Designing a minibinder against a PLAT domain-containing protein

The target is a PLAT domain-containing protein from Caulifigura coniformis, and the sequence used may be just one domain of it. Its strands and loops mix greasy, polar and charged groups, which poses a chemical problem: a binder gains by shielding nonpolar surface from water, but pays for each polar group it buries without a partner.

The target sequence is: MPVEQTFGVVTVVSRERVTSLLTIVAGDTYGEDAGQFVVVRVQDDSLPDLSSATLTFTAKHRFANAMISGTGVLVSQTSSGVEINVSIPSTETAKGRAYHGEGWLFDLQADFGEGVKRTIAGPSAPCRVLADQTC

The starting design, an 86-residue minibinder, is: SLSNVEFPLTIKDGDLSIGGATSDVEYVNYDGRNMYKVTITFEDDGETYRLIGFVAEEDGKLVLDAFVYDENDNFIVYVEQELEEQ

Backbone model:
């Protein structure tokens, strides 16, 4: 017997922050040696001085057990926001190949030492992973 | 800002359909977990948005994870929501 279920979908939207869709090519290197970075820009006037913080990028797939990790370097900080270049080794970006597409969320966390940490982008900022053709 | 929007989702014999919107549905599998990937293009207050949703069963209930973008691929919102049968 056919089973039919109907559901309503409600999208509640508060545009508190606008972030461009971040794209990572699986298998690519991001970093100075590759001449490309994952660039994270955050508009936030409440951020502490990040100049001495350790910046960690983490992207996780929402549904699969897959994670991509990278290291951030502060490019600039003003009273209204920051720009951070993220380096990701090819061994990390390649972890996304089997799960390319949407479904990835990232955060960027600052570690100030002494157990003091702050998420400065995310924790649910979206990204897209594209499949490389050379593997 | 984007107002609250509701799209009826219907599952019949394992086929997902969406009422009241331009949509595209595909069936995906992540680590053995089957789900529907739904792309919905809609307009609100004269602006065009794109919702990419993942619908899967969790503990006997359907759960939607949705990523909403504007027409320039700016991220608007991520939503995780249990779907209630209408």
């Amino acid at each position: 017997m056919p089973v039919e279920q109907t559901f309503g979908v409600v999208t509640v939207v508060s545009r508190e922050r606008v972030t461009s869709l971040l794209t990572i090519v699986a298998g690519d290197t991001y970093g100075e040696d590759a001449g490309q970075f994952v660039v994270v820009r955050v508009q936030d006037d409440s951020l502490p001085d990040l100049s001495s913080a350790t910046l960690t990028f983490t992207a996780k797939h929402r549904f699969a057990n897959a994670m991509i990790s990278g290291t951030g370097v502060l490019v600039s900080q003003t009273s209204s926001g920051v720009e951070i270049n993220v380096s990701i080794p090819s061994t990390e970006t390649a972890k996304g190949r089997a799960y390319h597409g949407e479904g990835w969320l990232f955060d960027l966390q600052a570690d100030f030492g002494e157990g003091v940490k702050r998420t400065i982008a995310g924790p649910s900022a979206p990204c897209r992973v594209l499949a490389d053709q050379t593997c | 800002s984007l107002s609250n929007v509701e799209f009826p989702l219907t599952i019949k014999d394992g086929d997902l359909s969406i009422g009241g919107a331009t949509s595209d549905v595909e069936y995906v599998n992540y680590d053995g977990r089957n789900m529907y990937k739904v792309t919905i293009t809609f307009e609100d207050d004269g602006e065009t948005y794109r919702l990419i949703g993942f619908v899967a069963e969790e503990d006997g209930k359907l759960v939607l994870d949705a990523f909403v973008y504007d027409e320039n691929d700016n991220f608007i919102v991520y939503v995780e929501q249990e779907l209630e049968e209408q």

Every structure here, and every gain, loss or tie, is computed rather than measured. Each step edits the current lead, meaning the best design so far. At first this is the starting design, which has no reliably predicted position on the target.

Q: Step 1 makes two loop edits in the binder, Phe75Met and Glu85Arg. What happens to predicted binding?

A: It stays about the same. An aromatic ring becomes a flexible chain and a negative charge turns positive, but neither version settles on the target, so there are no contacts to compare. The edits are dropped.

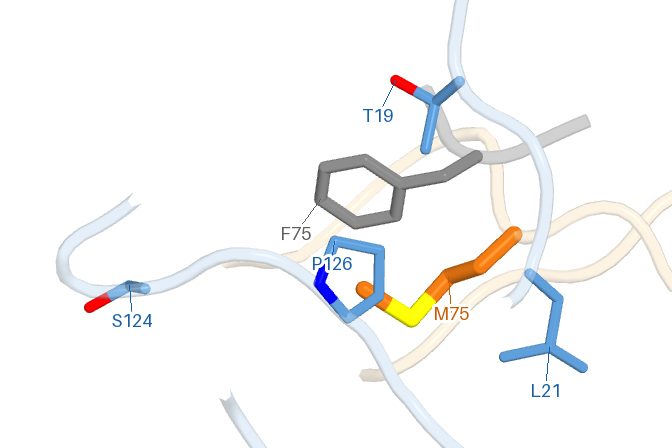
Binder edit Phe75Met, with the old side chain in gray, the new one in orange, and target residues Thr19, Leu21, Ser124 and Pro126 in blue. Only one of the repeated predictions is pictured each time, with dashes for its possible hydrogen bonds; some don't hold up in repeat predictions, and the text doesn't count them.

Q: Step 2 changes neighbouring loop residues with Asn74Gln and Phe75Tyr. How does the design fare?

A: It comes out level in the prediction. Neither position had dependable contacts before. Now the binder's Tyr75 rests against the target's Pro126, while Gln74 finds no lasting partner. Aromatic rings often pair well with proline, but this contact brings no clear advantage, and the current lead stands.

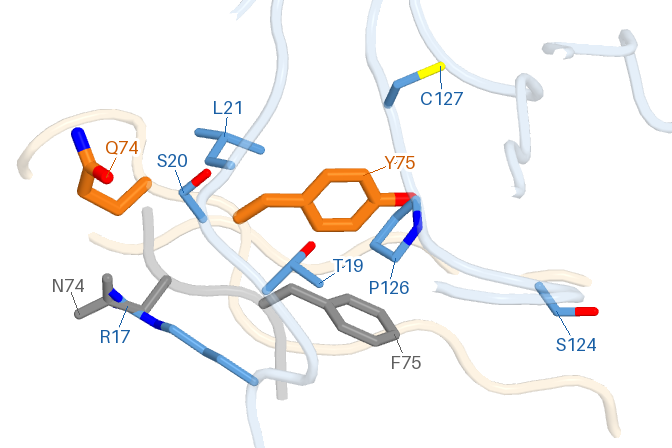
Binder edits Phe75Tyr and Asn74Gln, with target residues including Thr19, Leu21 and Pro126.

Q: Step 3 makes Tyr78Gln in the binder's seventh strand. Does computed binding move?

A: Not appreciably. A large ring gives way to a smaller polar amide, and the binder's placement remains uncertain. Tyr78 stays.

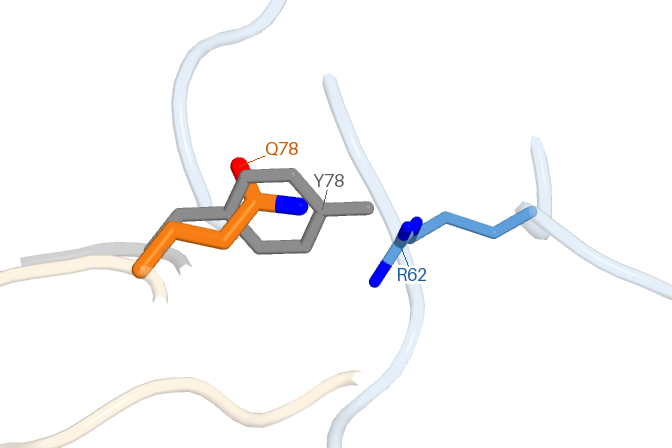
Binder edit Tyr78Gln and target Arg62, with the old binder laid onto the new pose.

Q: Step 4 puts Leu2Phe in the loop at the binder's N terminus. What follows?

A: Predicted binding is essentially unchanged. Phenylalanine offers a broader, flatter nonpolar surface than leucine, yet no definite interface forms with either. The edit is set aside.

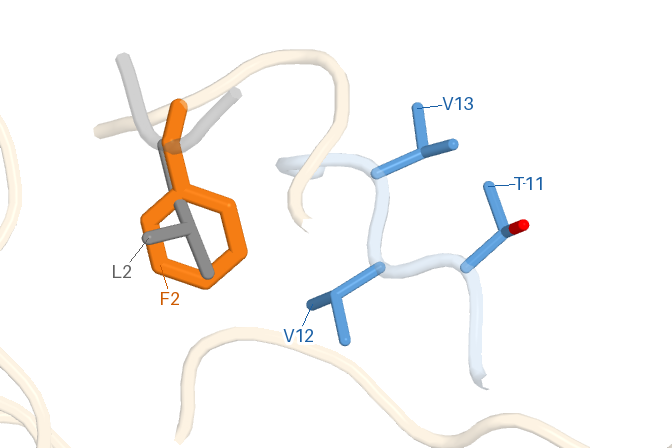
Binder edit Leu2Phe, with target Thr11, Val12 and Val13.

Q: Step 5 combines Leu9Asp in the first strand with Leu64Phe in the sixth. How does the pair compare with the current lead?

A: It comes out behind in the prediction and is discarded. Neither design docks convincingly, so contacts cannot explain the loss. Aspartate is charged and generally a poor strand former, which makes it a plausible cause, but this step does not separate the two edits.

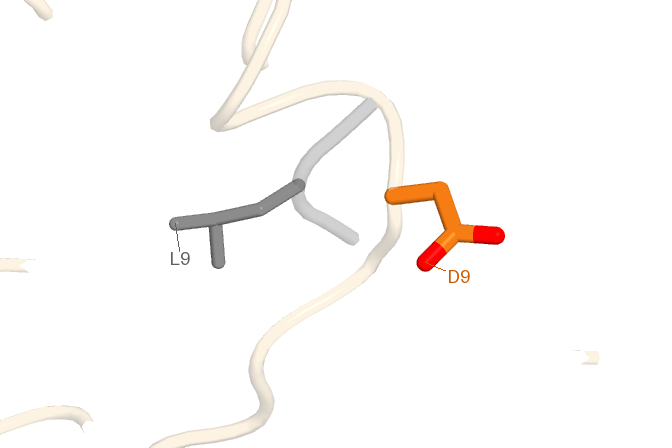
Binder edit Leu9Asp, with the old binder laid onto the new pose and no target residue near enough to draw.

Q: Step 6 makes Tyr69Lys in the sixth strand. What is the effect?

A: Computed binding holds roughly steady. Trading an aromatic ring for a flexible, positively charged chain leaves the binding arrangement unresolved, and the binder keeps Tyr69.

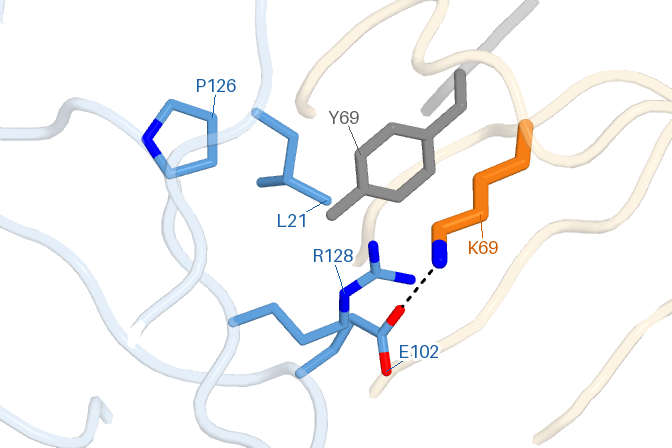
Binder edit Tyr69Lys, with target Leu21, Glu102, Pro126 and Arg128.

Q: Step 7 pairs Leu83Val in the seventh strand with Glu84Met in the following loop. Where does this leave the design?

A: About even with the current lead in the prediction. One edit shortens a greasy side chain and the other removes a charge, with no trustworthy contacts before or after. Neither is kept.

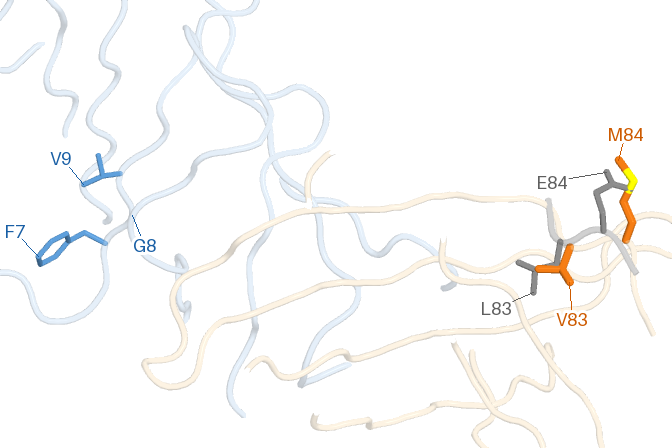
Binder edits Leu83Val and Glu84Met, with target Phe7, Gly8 and Val9.

Q: Step 8 makes Glu84Asp in that same loop. How does predicted binding respond?

A: It hardly shifts. The charge is preserved on a chain one carbon shorter, and the binder still lacks a settled position. Glu84 remains.

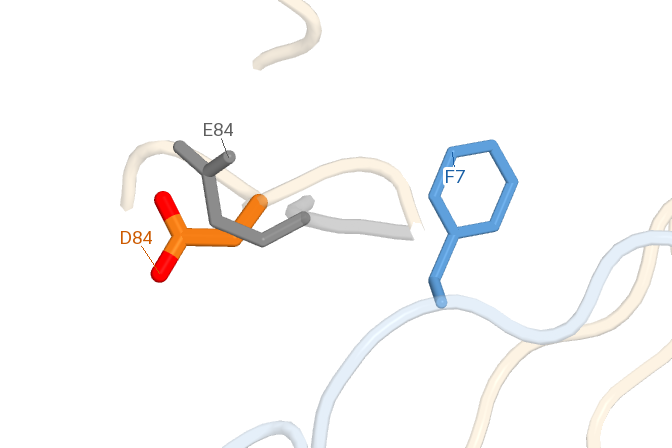
Binder edit Glu84Asp, with target Phe7.

Q: Step 9 introduces Gln81Tyr in the seventh strand. What does the prediction show?

A: A near tie. Tyrosine adds aromatic surface while retaining the ability to form hydrogen bonds, but no well-defined complex emerges, and the edit is left behind.

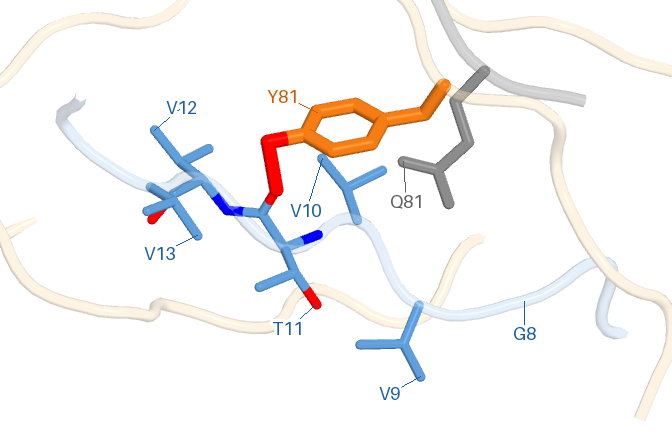
Binder edit Gln81Tyr, with the target stretch from Gly8 to Val13.

Q: Step 10 makes Asn4Gly in the N-terminal loop. What comes of it?

A: Computed binding is much as before. Removing the side chain gives the backbone more freedom, but where the binder sits is no clearer. The current lead is retained.

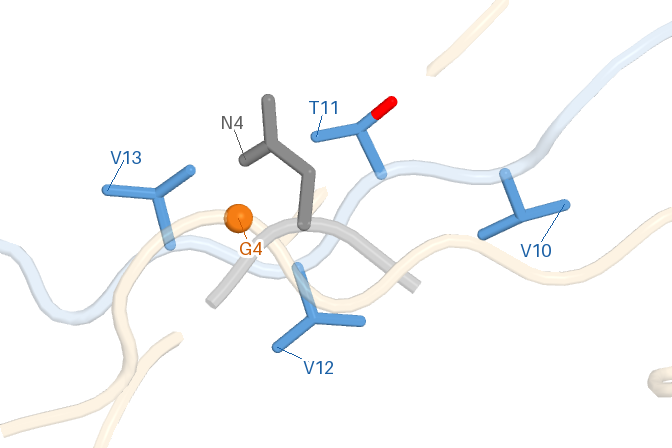
Binder edit Asn4Gly, with target Val10, Thr11, Val12 and Val13.

Q: Step 11 makes Leu9Ile in the first strand. How does this design compare?

A: It draws level in the prediction, again without a dependable placement, and is not adopted. Isoleucine keeps the position nonpolar, so the tie fits the suspicion about aspartate in step 5 without proving it.

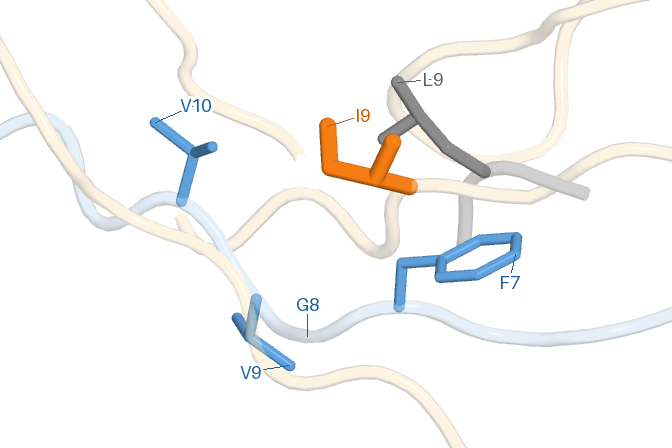
Binder edit Leu9Ile, with target Phe7, Gly8, Val9 and Val10.

Q: Step 12 combines Pro8Thr in the first strand with Phe67Tyr in the sixth. What is the result?

A: Predicted binding is far stronger, and both edits enter the current lead. The previously unplaced binder now has a defined position. Its Tyr67 lies against the target's Leu21, Glu102, Gly103 and Pro126, and hydrogen-bonds to the backbone of Gly103 and Trp104. Phenylalanine has no hydroxyl, so it could not supply those bonds.

The binder's Thr8 only grazes the target's Thr6 and Gly8. However, replacing proline restores a backbone NH and relaxes a constraint on the chain, which may help the first strand pair with the target. Either edit, or both, could account for the gain.

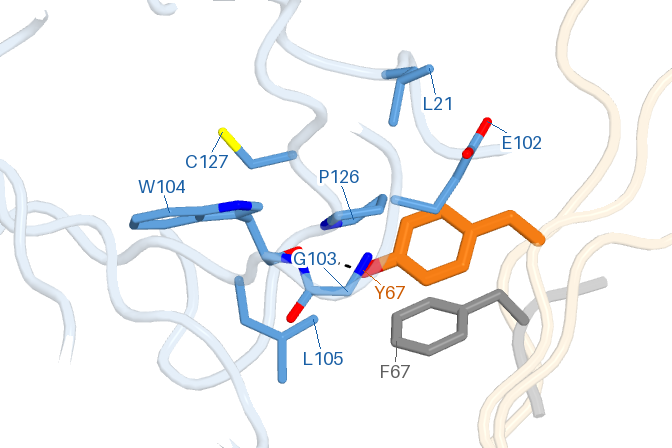
Binder edit Phe67Tyr, with target residues including Leu21, Glu102, Gly103, Trp104 and Pro126.

Q: Step 13 makes Ile11Phe in the first strand and Arg33Met in the fourth. What happens to computed binding?

A: It stays about level, and neither edit is kept. The binder's Ile11 had a backbone hydrogen bond with target Gln5 and leaned on Phe7, whereas Phe11 holds no steady contact. Binder Arg33 touched target Phe63 but sat near the like charge of Arg62; Met33 removes that charge and only brushes Phe63.

Binder Leu2, Asn4 and Val5 also lose their contacts with target Ser14, Thr11 and Val12, respectively. Relief of charge repulsion may offset these losses, though the contacts alone would not suggest a tie.

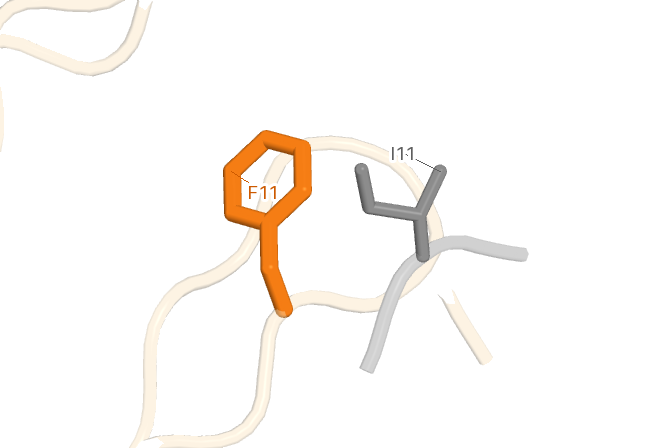
Binder edit Ile11Phe, with the old binder laid onto the new pose and no target residue close enough to show.

Q: Step 14 makes Leu64Phe in the sixth strand, this time alone. How does it fare?

A: Computed binding goes up, and the edit joins the current lead. The binder's Leu64 touched target Val10, yet Phe64 has no persistent target contact, so direct contact does not explain the gain.

Elsewhere, binder Asp31 shifts its packing from target Ala64 to Tyr99, binder Val63 meets target Phe63, and binder Phe75 gains a backbone-to-backbone hydrogen bond with target Thr19. The larger ring may adjust the binder's own packing and so change how it sits. This also casts more suspicion on Leu9Asp in step 5, although that pair was tried in a different background.

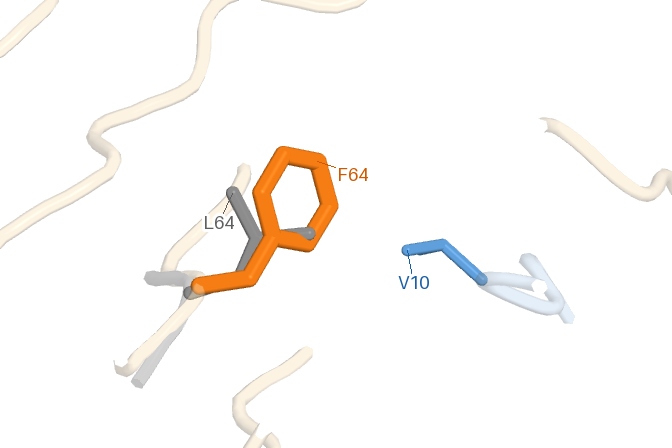
Binder edit Leu64Phe, with target Val10.

Q: Step 15 makes Glu85Met in the C-terminal loop. What does this do?

A: It leaves predicted binding about the same, so Glu85 stays. The glutamate hydrogen-bonds to target Gln5 and rests on Phe7, while methionine touches both without the bond. Binder Phe75 also exchanges its backbone-to-backbone bond with target Thr19 for a packing contact. The added packing may roughly make up for the lost hydrogen bonds.

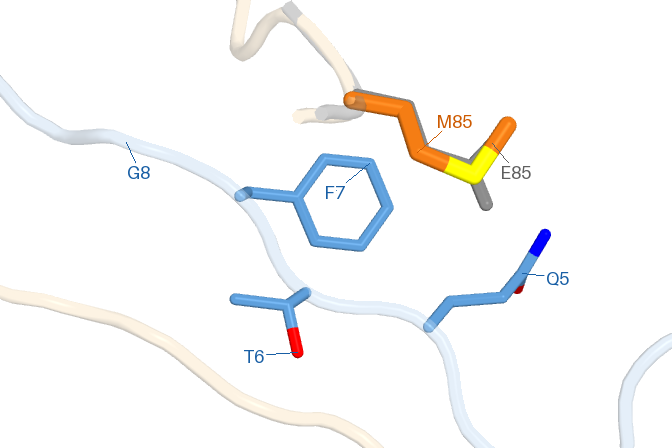
Binder edit Glu85Met, with target Gln5, Thr6, Phe7 and Gly8.

Q: Step 16 pairs Tyr67Thr in the sixth strand with Phe75Leu in a loop. What is the outcome?

A: Predicted binding is weaker, and both edits are rejected. The binder's Thr67 scarcely reaches target Pro126, giving up tyrosine's broad packing and its bonds to the Gly103 and Trp104 backbone. Binder Leu75 still contacts target Leu21 and Pro126 but lacks the hydrogen bonding that Phe75 had with Thr19, and binder Val63 leaves target Phe63.

Target Arg128 gains packing from binder Tyr69 and a salt bridge from binder Asp73, apparently too little to compensate. Losing the tyrosine is a likely cause, but the two edits cannot be judged separately.

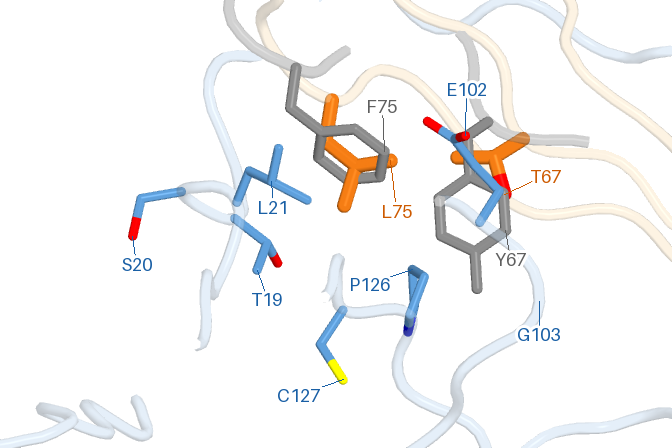
Binder edits Phe75Leu and Tyr67Thr, with target residues including Thr19, Leu21, Gly103 and Pro126.

The best design overall comes from step 14 and carries Pro8Thr, Leu64Phe and Phe67Tyr. It comes out far ahead of the start in the prediction, with a confidently modelled interface.

Its sequence is: SLSNVEFTLTIKDGDLSIGGATSDVEYVNYDGRNMYKVTITFEDDGETYRLIGFVAEEDGKLVFDAYVYDENDNFIVYVEQELEEQ

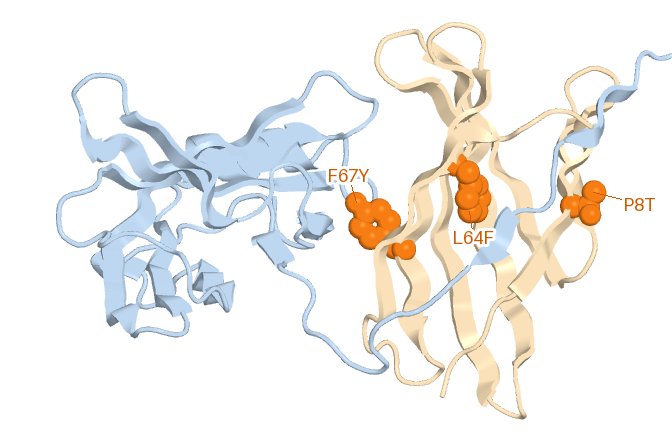
The whole final complex, with the target in pale blue, the binder in pale orange, and side chains that differ from the start as orange spheres.

Against this target, the predictions favor aromatic side chains over the patch formed by its Leu21, Glu102, Gly103 and Pro126. Tyrosine suits binder position 67, where the ring covers this surface and the hydroxyl reaches the target backbone. Around it, binder Tyr69 hydrogen-bonds to target Glu102, while binder Phe75 and Tyr78 both lie against target Pro126.

The favored design also pairs its first strand with the target, through backbone bonds from binder Leu9 and Ile11 to target Phe7 and Gln5, and has threonine in place of proline at position 8. Nonpolar side chains gather around the target's phenylalanines: binder Ile11, Leu62 and Leu83 around Phe7, and binder Met35, Phe54, Ala56 and Val63 around Phe63. The binder's acidic Glu58 and Asp65 form salt bridges with target Arg62. Many of these positions were never edited, so their roles rest on the modelled structure. Phenylalanine at binder position 64 is the only edit to improve predicted binding when tried alone, and it seems to act indirectly.

The predictions argue against shrinking binder positions 67 and 75 together and, more tentatively, against aspartate at position 9. Position 85 accepts either glutamate or methionine. Ties obtained before the binder had a defined position say little about what the finished interface tolerates, so they give no assurance that Tyr69 or Tyr78 can be replaced.